# Mutating an antibody Fv against a Bacillales PilZ domain-containing protein

The Fv covers a surface of β-strands and adjoining loops on a PilZ domain-containing protein from Bacillales. Arginines and acidic residues lie there beside exposed isoleucine, proline and aromatic side chains. The structures and binding outcomes here are computational estimates, and none has been measured.

Target: MPGRSEGHQREFFRLRLEYALCADMTIVLVKGKTMEIGSTQVLIEDIGAGGLRFLSHLKMPANDQLVLQFATELCGQALKMYGHVVRTIPWETDYYEYAVRFTMEEEQHLEINRLVNRLAIRYRQKRTATEGRFYKGDRLTFLKELAQASLSMRASEA

Starting Fv: VH: EVQLQQSGPELVKPGASVKMSCKASGYDFTDSYMHWVKQKPGQGLEWIGFIEPFRGSPKYNEKFKGKATLTSDKSSSTAYMELSSLTSKDSAVYYCARDGPFYPGLDYWGQGTTLTVSS VL: DVLMTQTPLSLPVSLGDQASISCRSSQSLLFSEGDTYLEWYLQKPGQSPKLLIYKVSNRDSGVPDRFSGSGSGTDFTLKISRVEAEDLGVYYCFQETYLPFTFGGGTKLEIK

Computed backbone of the complex, before any changes:
């Protein structure tokens, strides 16, 4: 493999989504301890067999001891993906883009790749994917509304 | 080996535009953000903005909005910065720099492109 | 914008001396637990900057262990335990916690 240390992991292509894909994100492992802390919604911007990028209002550490579960639907099929944040980029004031590396069995990587390839074929055929959990609206508006709902819930619980 | 090769020096007149390039090799161009940094002669470093090459989505330092335009071409693994409405204040060395794919930090830098704006 | 203030502006040393460079930010650079996006770069004369330290204290690949970073919140320090001729140049701190990303003003490390 000439030239790139991570090229073989990136041999699976990553598909830029025409519309963001809404997913439920849950923290399921912290420092080796299995946990399930309540879920929140995130917007997936791109996805491939090795990882995804998502937008969120939550501050998430780039830490391989914090395993995240992403639950969504792609091409009519329910999909759960597991990984950890490897990179954080401020996207807007108080809103962030995260890169996730998957930590899953090889068979799960291949299943994701198959679904992503199927969606890519649809895109080449100019068939926009809007079904299921694709979000067609403004991404920042979605995140602002989600953040506002979270603040209202915390205030009512006080 | 990761390399960032920038286009050669530019000498331009005030009011013109210039588009400089940064060609990446030795890694997957779409996996890392590309940053642009300004350095006036004998002065410090100033962050211009970055582009995410997979989506072609730029973010700018507000100071450079309307001055700089960041683009990328995945097929040639090349990032571009266009500077418009040039004045003598734009004379500087401009660097591209890769943000690390696994850890934050500008781990590889181009050699710089010198821009001279003279009347 | 996050203001990054470096001191001193110039640091004359003899080879073999210990050097210490300070960087202070106008607000905390803590993003989340364990994540503070503060970096140090060295620019040698006539060269591009080179990454030395990321996330406060992690040396980039190939950086000698005589370089160490420390600090938290708003106060950060780069130390060079035994200055060598190849260490001479201008040091910059840089923050990636908040947009726009900002550099410090630089500290020139030079021979007495």
């Amino acid at each position: 493999m000439p030239g790139r240390s991570e090229g073989h992991q990136r041999e699976f292509f990553r598909l830029r989504l025409e519309y963001a894909l809404c997913a439920d994100m849950t923290i399921v492992l912290v420092k080796g301890k299995t946990m399930e802390i309540g879920s929140t919604q995130v917007l997936i911007e791109d996805i491939g067999a090795g990882g995804l990028r998502f937008l969120s209002h939550l501050k998430m550490p780039a830490n391989d001891q914090l395993v995240l579960q992403f639950a969504t639907e792609l091409c009519g099929q329910a999909l759960k993906m597991y990984g950890h944040v490897v990179r954080t980029i401020p996207w807007e004031t108080d809103y962030y883009e995260y890169a996730v590396r998957f930590t899953m069995e090889e068979e799960q990587h291949l299943e994701i790749n198959r679904l992503v390839n199927r969606l890519a074929i649809r895109y080449r055929q100019k068939r926009t994917a809007t079904e299921g959990r694709f979000y067609k609206g403004d991404r920042l508006t979605f995140l602002k509304e989600l953040a506002q709902a979270s603040l209202s819930m915390r205030a009512s619980e006080a | 080996e990761v390399q960032l090769q920038q286009s050669g020096p530019e000498l331009v007149k005030p009011g013109a535009s210039v588009k400089m390039s940064c060609k990446a090799s030795g890694y997957d161009f779409t996996d890392s953000y590309m940053h642009w940094v300004k350095q006036k002669p004998g002065q410090g470093l100033e962050w211009i903005g970055f582009i995410e090459p997979f989506r072609g989505s730029p973010k700018y330092n507000e100071k450079f909005k309307g001055k700089a335009t960041l683009t990328s071409d995945k097929s040639s693994s090349t990032a571009y910065m266009e500077l418009s409405s040039l004045t003598s204040k734009d004379s500087a060395v401009y660097y591209c720099a890769r943000d690390g794919p696994f850890y934050p930090g500008l781990d590889y830098w181009g050699q710089g492109t010198t821009l001279t704006v003279s009347s | 914008d996050v203001l990054m203030t470096q001191t001193p502006l110039s640091l004359p040393v003899s080879l073999g001396d210990q050097a210490s460079i300070s960087c202070r930010s106008s607000q905390s650079l803590l993003f989340s637990e364990g994540d503070t996006y503060l970096e140090w770069y060295l620019q040698k004369p006539g060269q591009s900057p080179k990454l030395l330290i990321y996330k406060v204290s992690n040396r980039d690949s190939g950086v000698p262990d005589r370089f160490s970073g420390s600090g938290s919140g708003t106060d950060f320090t780069l130390k060079i335990s035994r200055v060598e001729a190849e260490d001479l140049g201008v040091y910059y701190c840089f923050q990636e916690t908040y947009l726009p990303f900002t550099f410090g003003g630089g500290t020139k490390l030079e021979i007495k």

HC and LC mark the binder's heavy and light chains, and residues with neither prefix belong to the target. Numbering runs sequentially along each chain and follows no antibody scheme. Each mutant is built on and compared with the incumbent, the best design so far.

## HC G56S and LC F101D

HC G56S with LC F101D makes predicted binding far weaker, and the starting design stays. LC F101 originally rests against P90, while HC G56 has no lasting contact. The mutant cannot be placed reliably. A charge beside the nonpolar proline ring may be costly, though losing a flexible glycine could also matter.

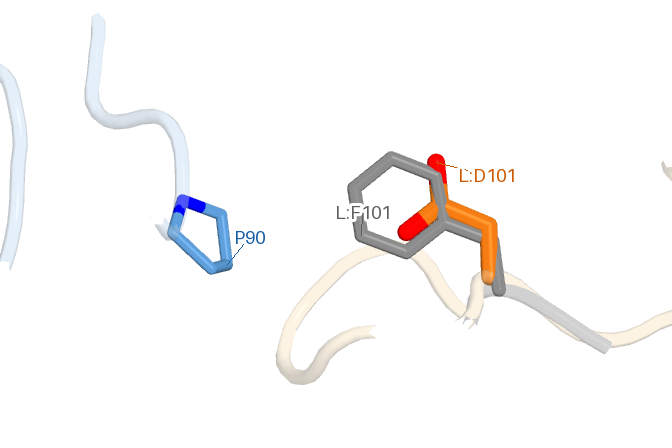
LC F101D beside P90, laid onto the earlier pose, with the old side chain gray, the new one orange and the target blue. Throughout, dashed lines are the polar contacts of just the one model drawn; the text follows the consensus of the predictions, so the two can differ.

## HC D99W and LC F101I

Predicted binding is essentially unchanged by HC D99W with LC F101I, and neither is kept. In a shifted pose, HC 99 trades its salt bridge with R87 for packing against I89 and P90, while LC 101 leaves P90. The tryptophan may replace the nonpolar cover that the phenylalanine supplied.

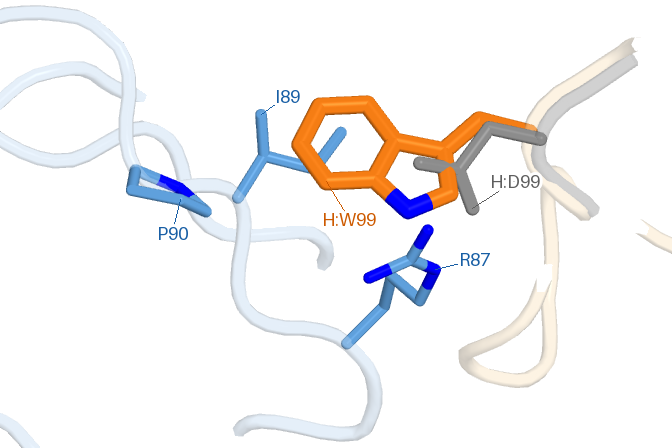
HC D99W near R87, I89 and P90, with the old binder laid onto the new pose.

## HC Y27F and LC S32A

With HC Y27F and LC S32A, predicted binding is stronger, and this mutant becomes the incumbent. LC S32 only grazes K59, M60 and P61, whereas alanine packs against P61, a natural partner for a methyl group. HC 27 has no steady contact before or after, and HC Y33 gains a hydrogen bond to R53. Neither mutation can be credited alone.

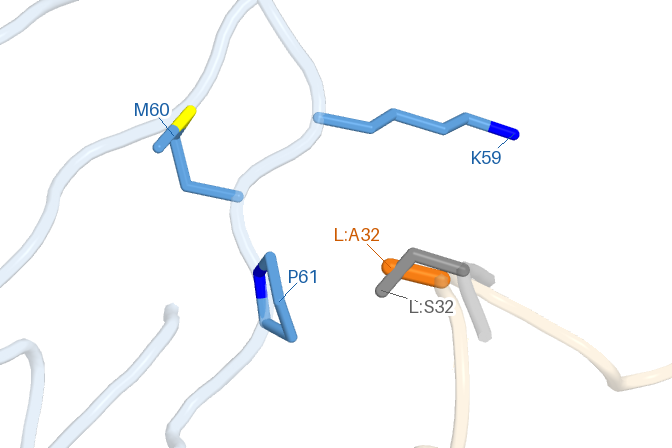
LC S32A beside K59, M60 and P61.

## HC F102Y and LC S61K

HC F102Y plus LC S61K leaves predicted binding about level, so the incumbent stands. HC F102 lightly brushes H8, V86, R87 and R101, and the tyrosine lies against R4. LC 61 never engages the target. Either aromatic ring appears acceptable at HC 102.

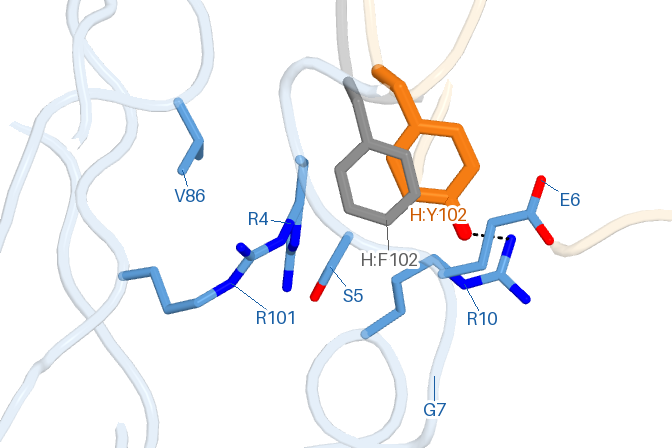
HC F102Y with target residues including R4, V86 and R101.

## LC F31R and LC D35E

Combining LC F31R and LC D35E makes little difference to predicted binding, and both are dropped. The pose moves, with arginine retaining the ring's packing against K59, T88 and Y96 but not Y98. LC 35 exchanges a hydrogen bond to the A62 backbone for packing there. Both new side chains hydrogen-bond to T88, perhaps offsetting the losses.

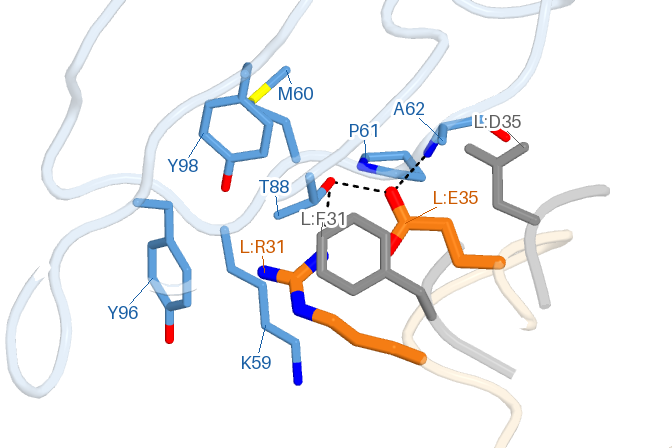
LC F31R and LC D35E near K59, A62, T88, Y96 and Y98, with the old binder laid onto the new pose.

## HC Y33G and HC Y103V

Predicted binding is far weaker for HC Y33G with HC Y103V, and the pair is discarded. No dependable pose emerges. In the incumbent, HC Y33 hydrogen-bonds to R53 and E97 and leans on I89, whereas HC Y103 merely skims R87. Removing the HC 33 side chain is the likelier cause, though it is not isolated.

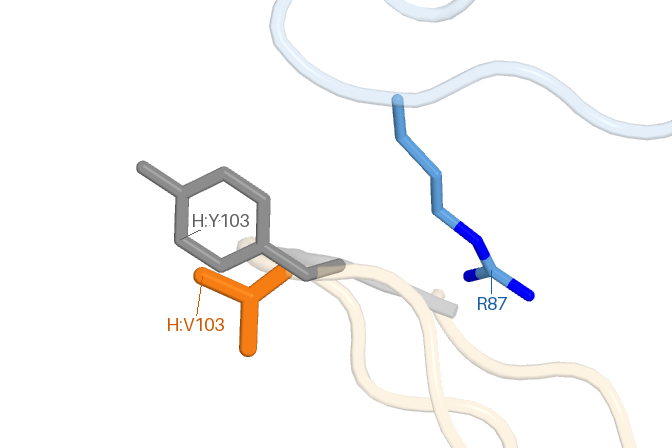
HC Y103V beside R87.

## HC R55E and HC P101T

HC R55E and HC P101T together give stronger predicted binding and are carried forward. HC 55 loses its salt bridge with E45, escapes the like charge of R139 and now just reaches R16. At HC 101, a proline that grazes R87 becomes a threonine packed against R53. The pose also shifts, and this mutant alone cannot show which mutation helps.

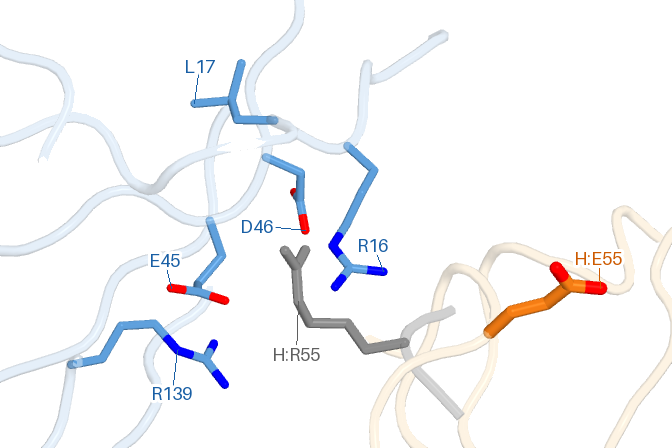
HC R55E among R16, L17, E45, D46 and R139.

## HC F102L and LC D60W

The mutant carrying HC F102L and LC D60W has far weaker predicted binding and is set aside. In this incumbent, HC F102 nestles against R14, V86, A99, V100 and R101. Leucine, in an altered pose, only brushes V86 and R101, suggesting that the patch needs a broad ring. LC 60 loses a marginal contact with R4 and may contribute.

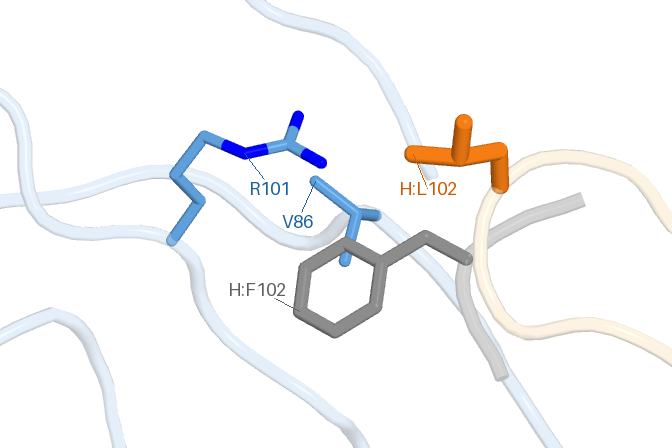
HC F102L near V86 and R101, with the old binder laid onto the new pose.

## HC T101P

Reverting through HC T101P makes predicted binding far weaker, so threonine stays. Its packing against R53 gives way to glancing contacts with R53, V86, R87 and A99, and HC D107 loses its salt bridge with R4. This single mutation isolates the value of threonine. Proline's constrained backbone may keep CDR-H3 from settling against the target.

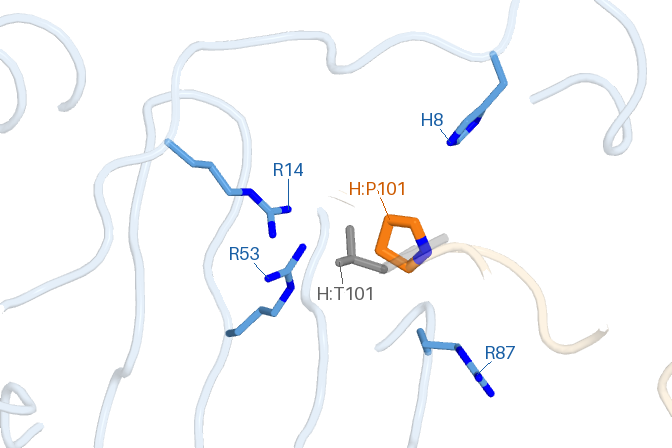
HC T101P near H8, R14, R53 and R87.

## HC D99S

HC D99S has no appreciable effect on predicted binding and is not retained. The salt bridge with R87 dwindles to a faint contact, while a shift in pose brings HC F102 against R53. As the earlier tryptophan also suggests, this bridge seems dispensable.

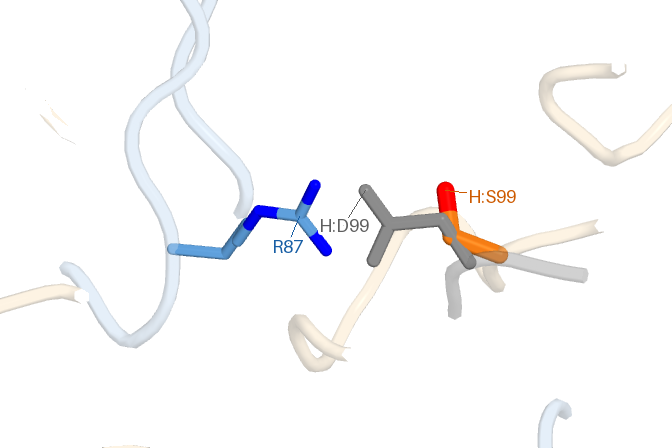
HC D99S beside R87.

## HC F27N and HC Y108R

Predicted binding holds steady with HC F27N and HC Y108R, leaving the incumbent in place. Neither original residue has a lasting target contact, and the new arginine hardly reaches H8. Although the pose changes, both positions seem peripheral enough to tolerate different chemistry.

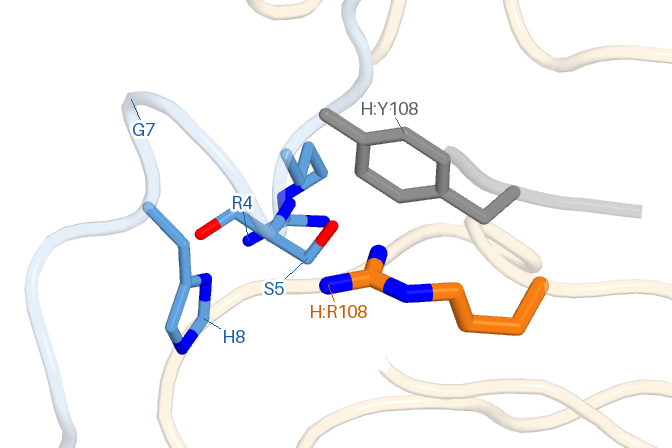
HC Y108R near R4, S5, G7 and H8.

## HC P104D and LC E96D

Pairing HC P104D with LC E96D yields far weaker predicted binding, and neither is adopted. Both original residues engage R87, the proline by packing and the glutamate by a salt bridge. The proline backbone also hydrogen-bonds to R4. The mutant has no trustworthy pose, but an altered loop shape or the shorter reach of LC D96 could be responsible.

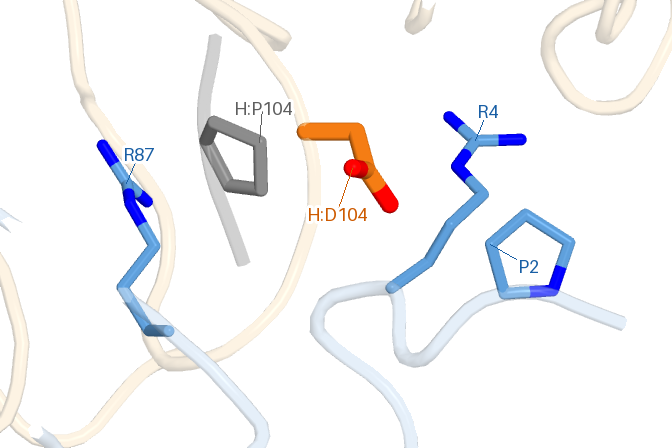
HC P104D near P2, R4 and R87.

## HC T101D and HC Y103D

With HC T101D and HC Y103D, predicted binding is weaker, and the incumbent remains. HC 101 swaps packing against R53 for a salt bridge with R14, but HC D31 loses its own bridge to R14 as the pose shifts. HC 103 keeps its backbone hydrogen bond to R87 and stops packing against R4. Added acids apparently compensate poorly for lost packing, even among arginines.

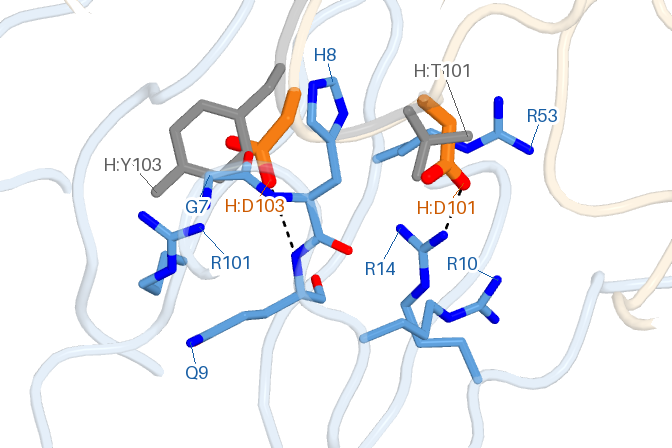
HC T101D and HC Y103D with target residues including Q9, R14, R53 and R101.

## LC F31R and LC Y98I

LC F31R alongside LC Y98I leaves predicted binding far weaker, and both are discarded. Of the ring's contacts with K59, T88, Y96 and Y98, arginine keeps only T88 in a displaced pose. LC 98 loses light contacts with K59 and P90. Because LC F31R is tolerated in an earlier mutant, its partner mutation or the changed background probably matters.

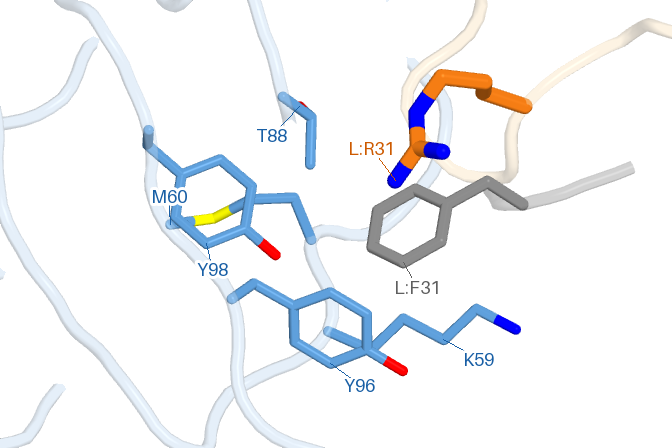
LC F31R among K59, M60, T88, Y96 and Y98.

## HC Y103F and LC D60S

Weaker predicted binding follows HC Y103F with LC D60S, so the incumbent is unchanged. HC 103 moves from R4 to G3 and loses its backbone hydrogen bond to R87. LC 60 gives up its slight contact with R4, and other CDR-H3 contacts with R4 disappear. Either mutation could be loosening that loop's hold.

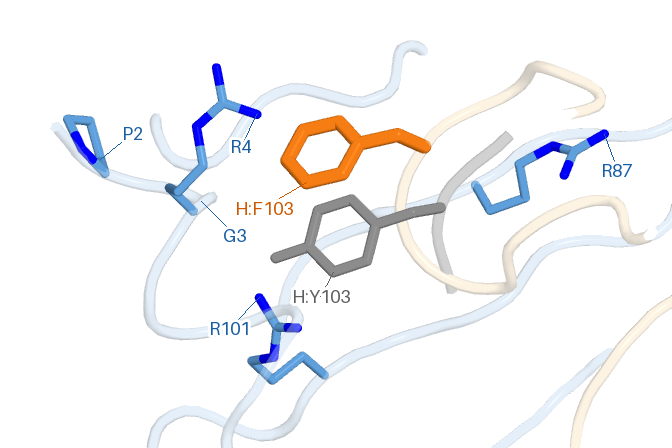
HC Y103F near P2, G3, R4, R87 and R101.

## LC F31L and LC Y98L

LC F31L with LC Y98L roughly matches the incumbent in predicted binding and does not replace it. LC L31 retains only T88, and LC L98 skims P90. Meanwhile, LC A32 gains packing against K59, and LC E33 meets P61 and hydrogen-bonds to N63. These neighbors may make up for the missing ring.

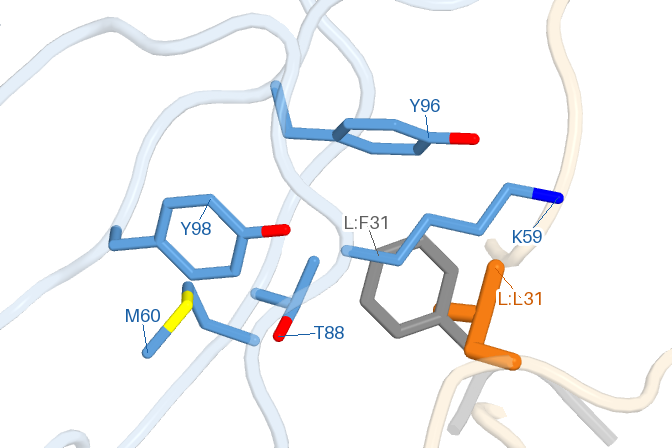
LC F31L among K59, M60, T88, Y96 and Y98.

## HC E55R

The reversion HC E55R makes predicted binding stronger and is kept. Glutamate scarcely contacts R16, whereas arginine, in a shifted pose, restores the salt bridge with E45 and hydrogen-bonds to the backbones of L17 and E18. It also lies against R139 despite their like charges. Together, the reversions imply that threonine accounts for the earlier gain from HC R55E with HC P101T.

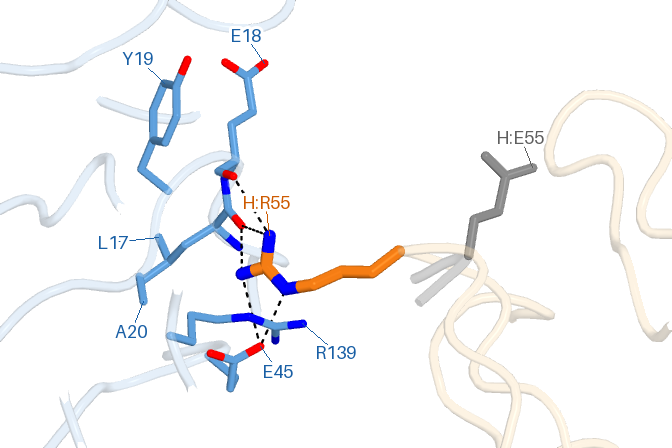
HC E55R near L17, E18, E45 and R139, with the old binder laid onto the new pose.

## The design with HC Y27F, HC P101T and LC S32A

This last incumbent is the best overall and differs from the start by HC Y27F, HC P101T and LC S32A. Its predicted binding is far stronger than that of the starting Fv, and its interface is modelled with confidence.

Final Fv: VH: EVQLQQSGPELVKPGASVKMSCKASGFDFTDSYMHWVKQKPGQGLEWIGFIEPFRGSPKYNEKFKGKATLTSDKSSSTAYMELSSLTSKDSAVYYCARDGTFYPGLDYWGQGTTLTVSS VL: DVLMTQTPLSLPVSLGDQASISCRSSQSLLFAEGDTYLEWYLQKPGQSPKLLIYKVSNRDSGVPDRFSGSGSGTDFTLKISRVEAEDLGVYYCFQETYLPFTFGGGTKLEIK

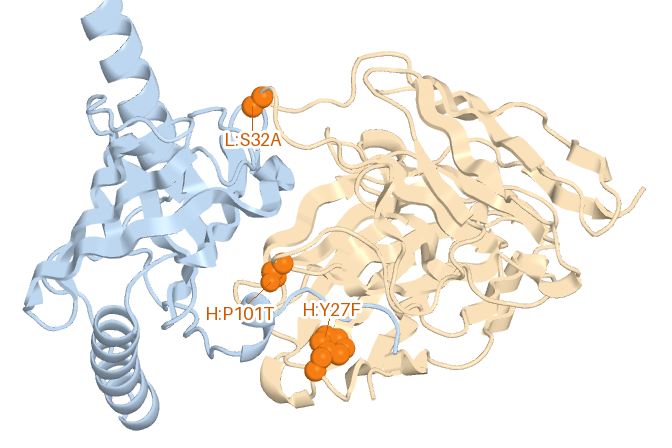
The final complex, with the target pale blue, the binder pale orange and side chains that differ from the start as orange spheres.

## What the predictions favor

The clearest preferences are for threonine over proline at HC 101, against R14 and R53, and arginine over glutamate at HC 55, facing E45. Paired mutations suggest keeping an aromatic ring at HC 102 against V86, A99 and V100, and tyrosines at HC 33 and HC 103. They also support HC P104 and LC E96 around R87, and a small nonpolar residue at LC 32 beside P61. LC 101 appears to suit a nonpolar side chain near I89 and P90. Phenylalanine at LC 31 covers T88 and its neighbors but is replaceable in some combinations, while HC 27, HC 99 and HC 108 seem permissive.

The predictions disfavor mutants that put an acid beside P90, strip the heavy chain's contacting aromatic rings, or trade CDR-H3 packing for extra negative charge.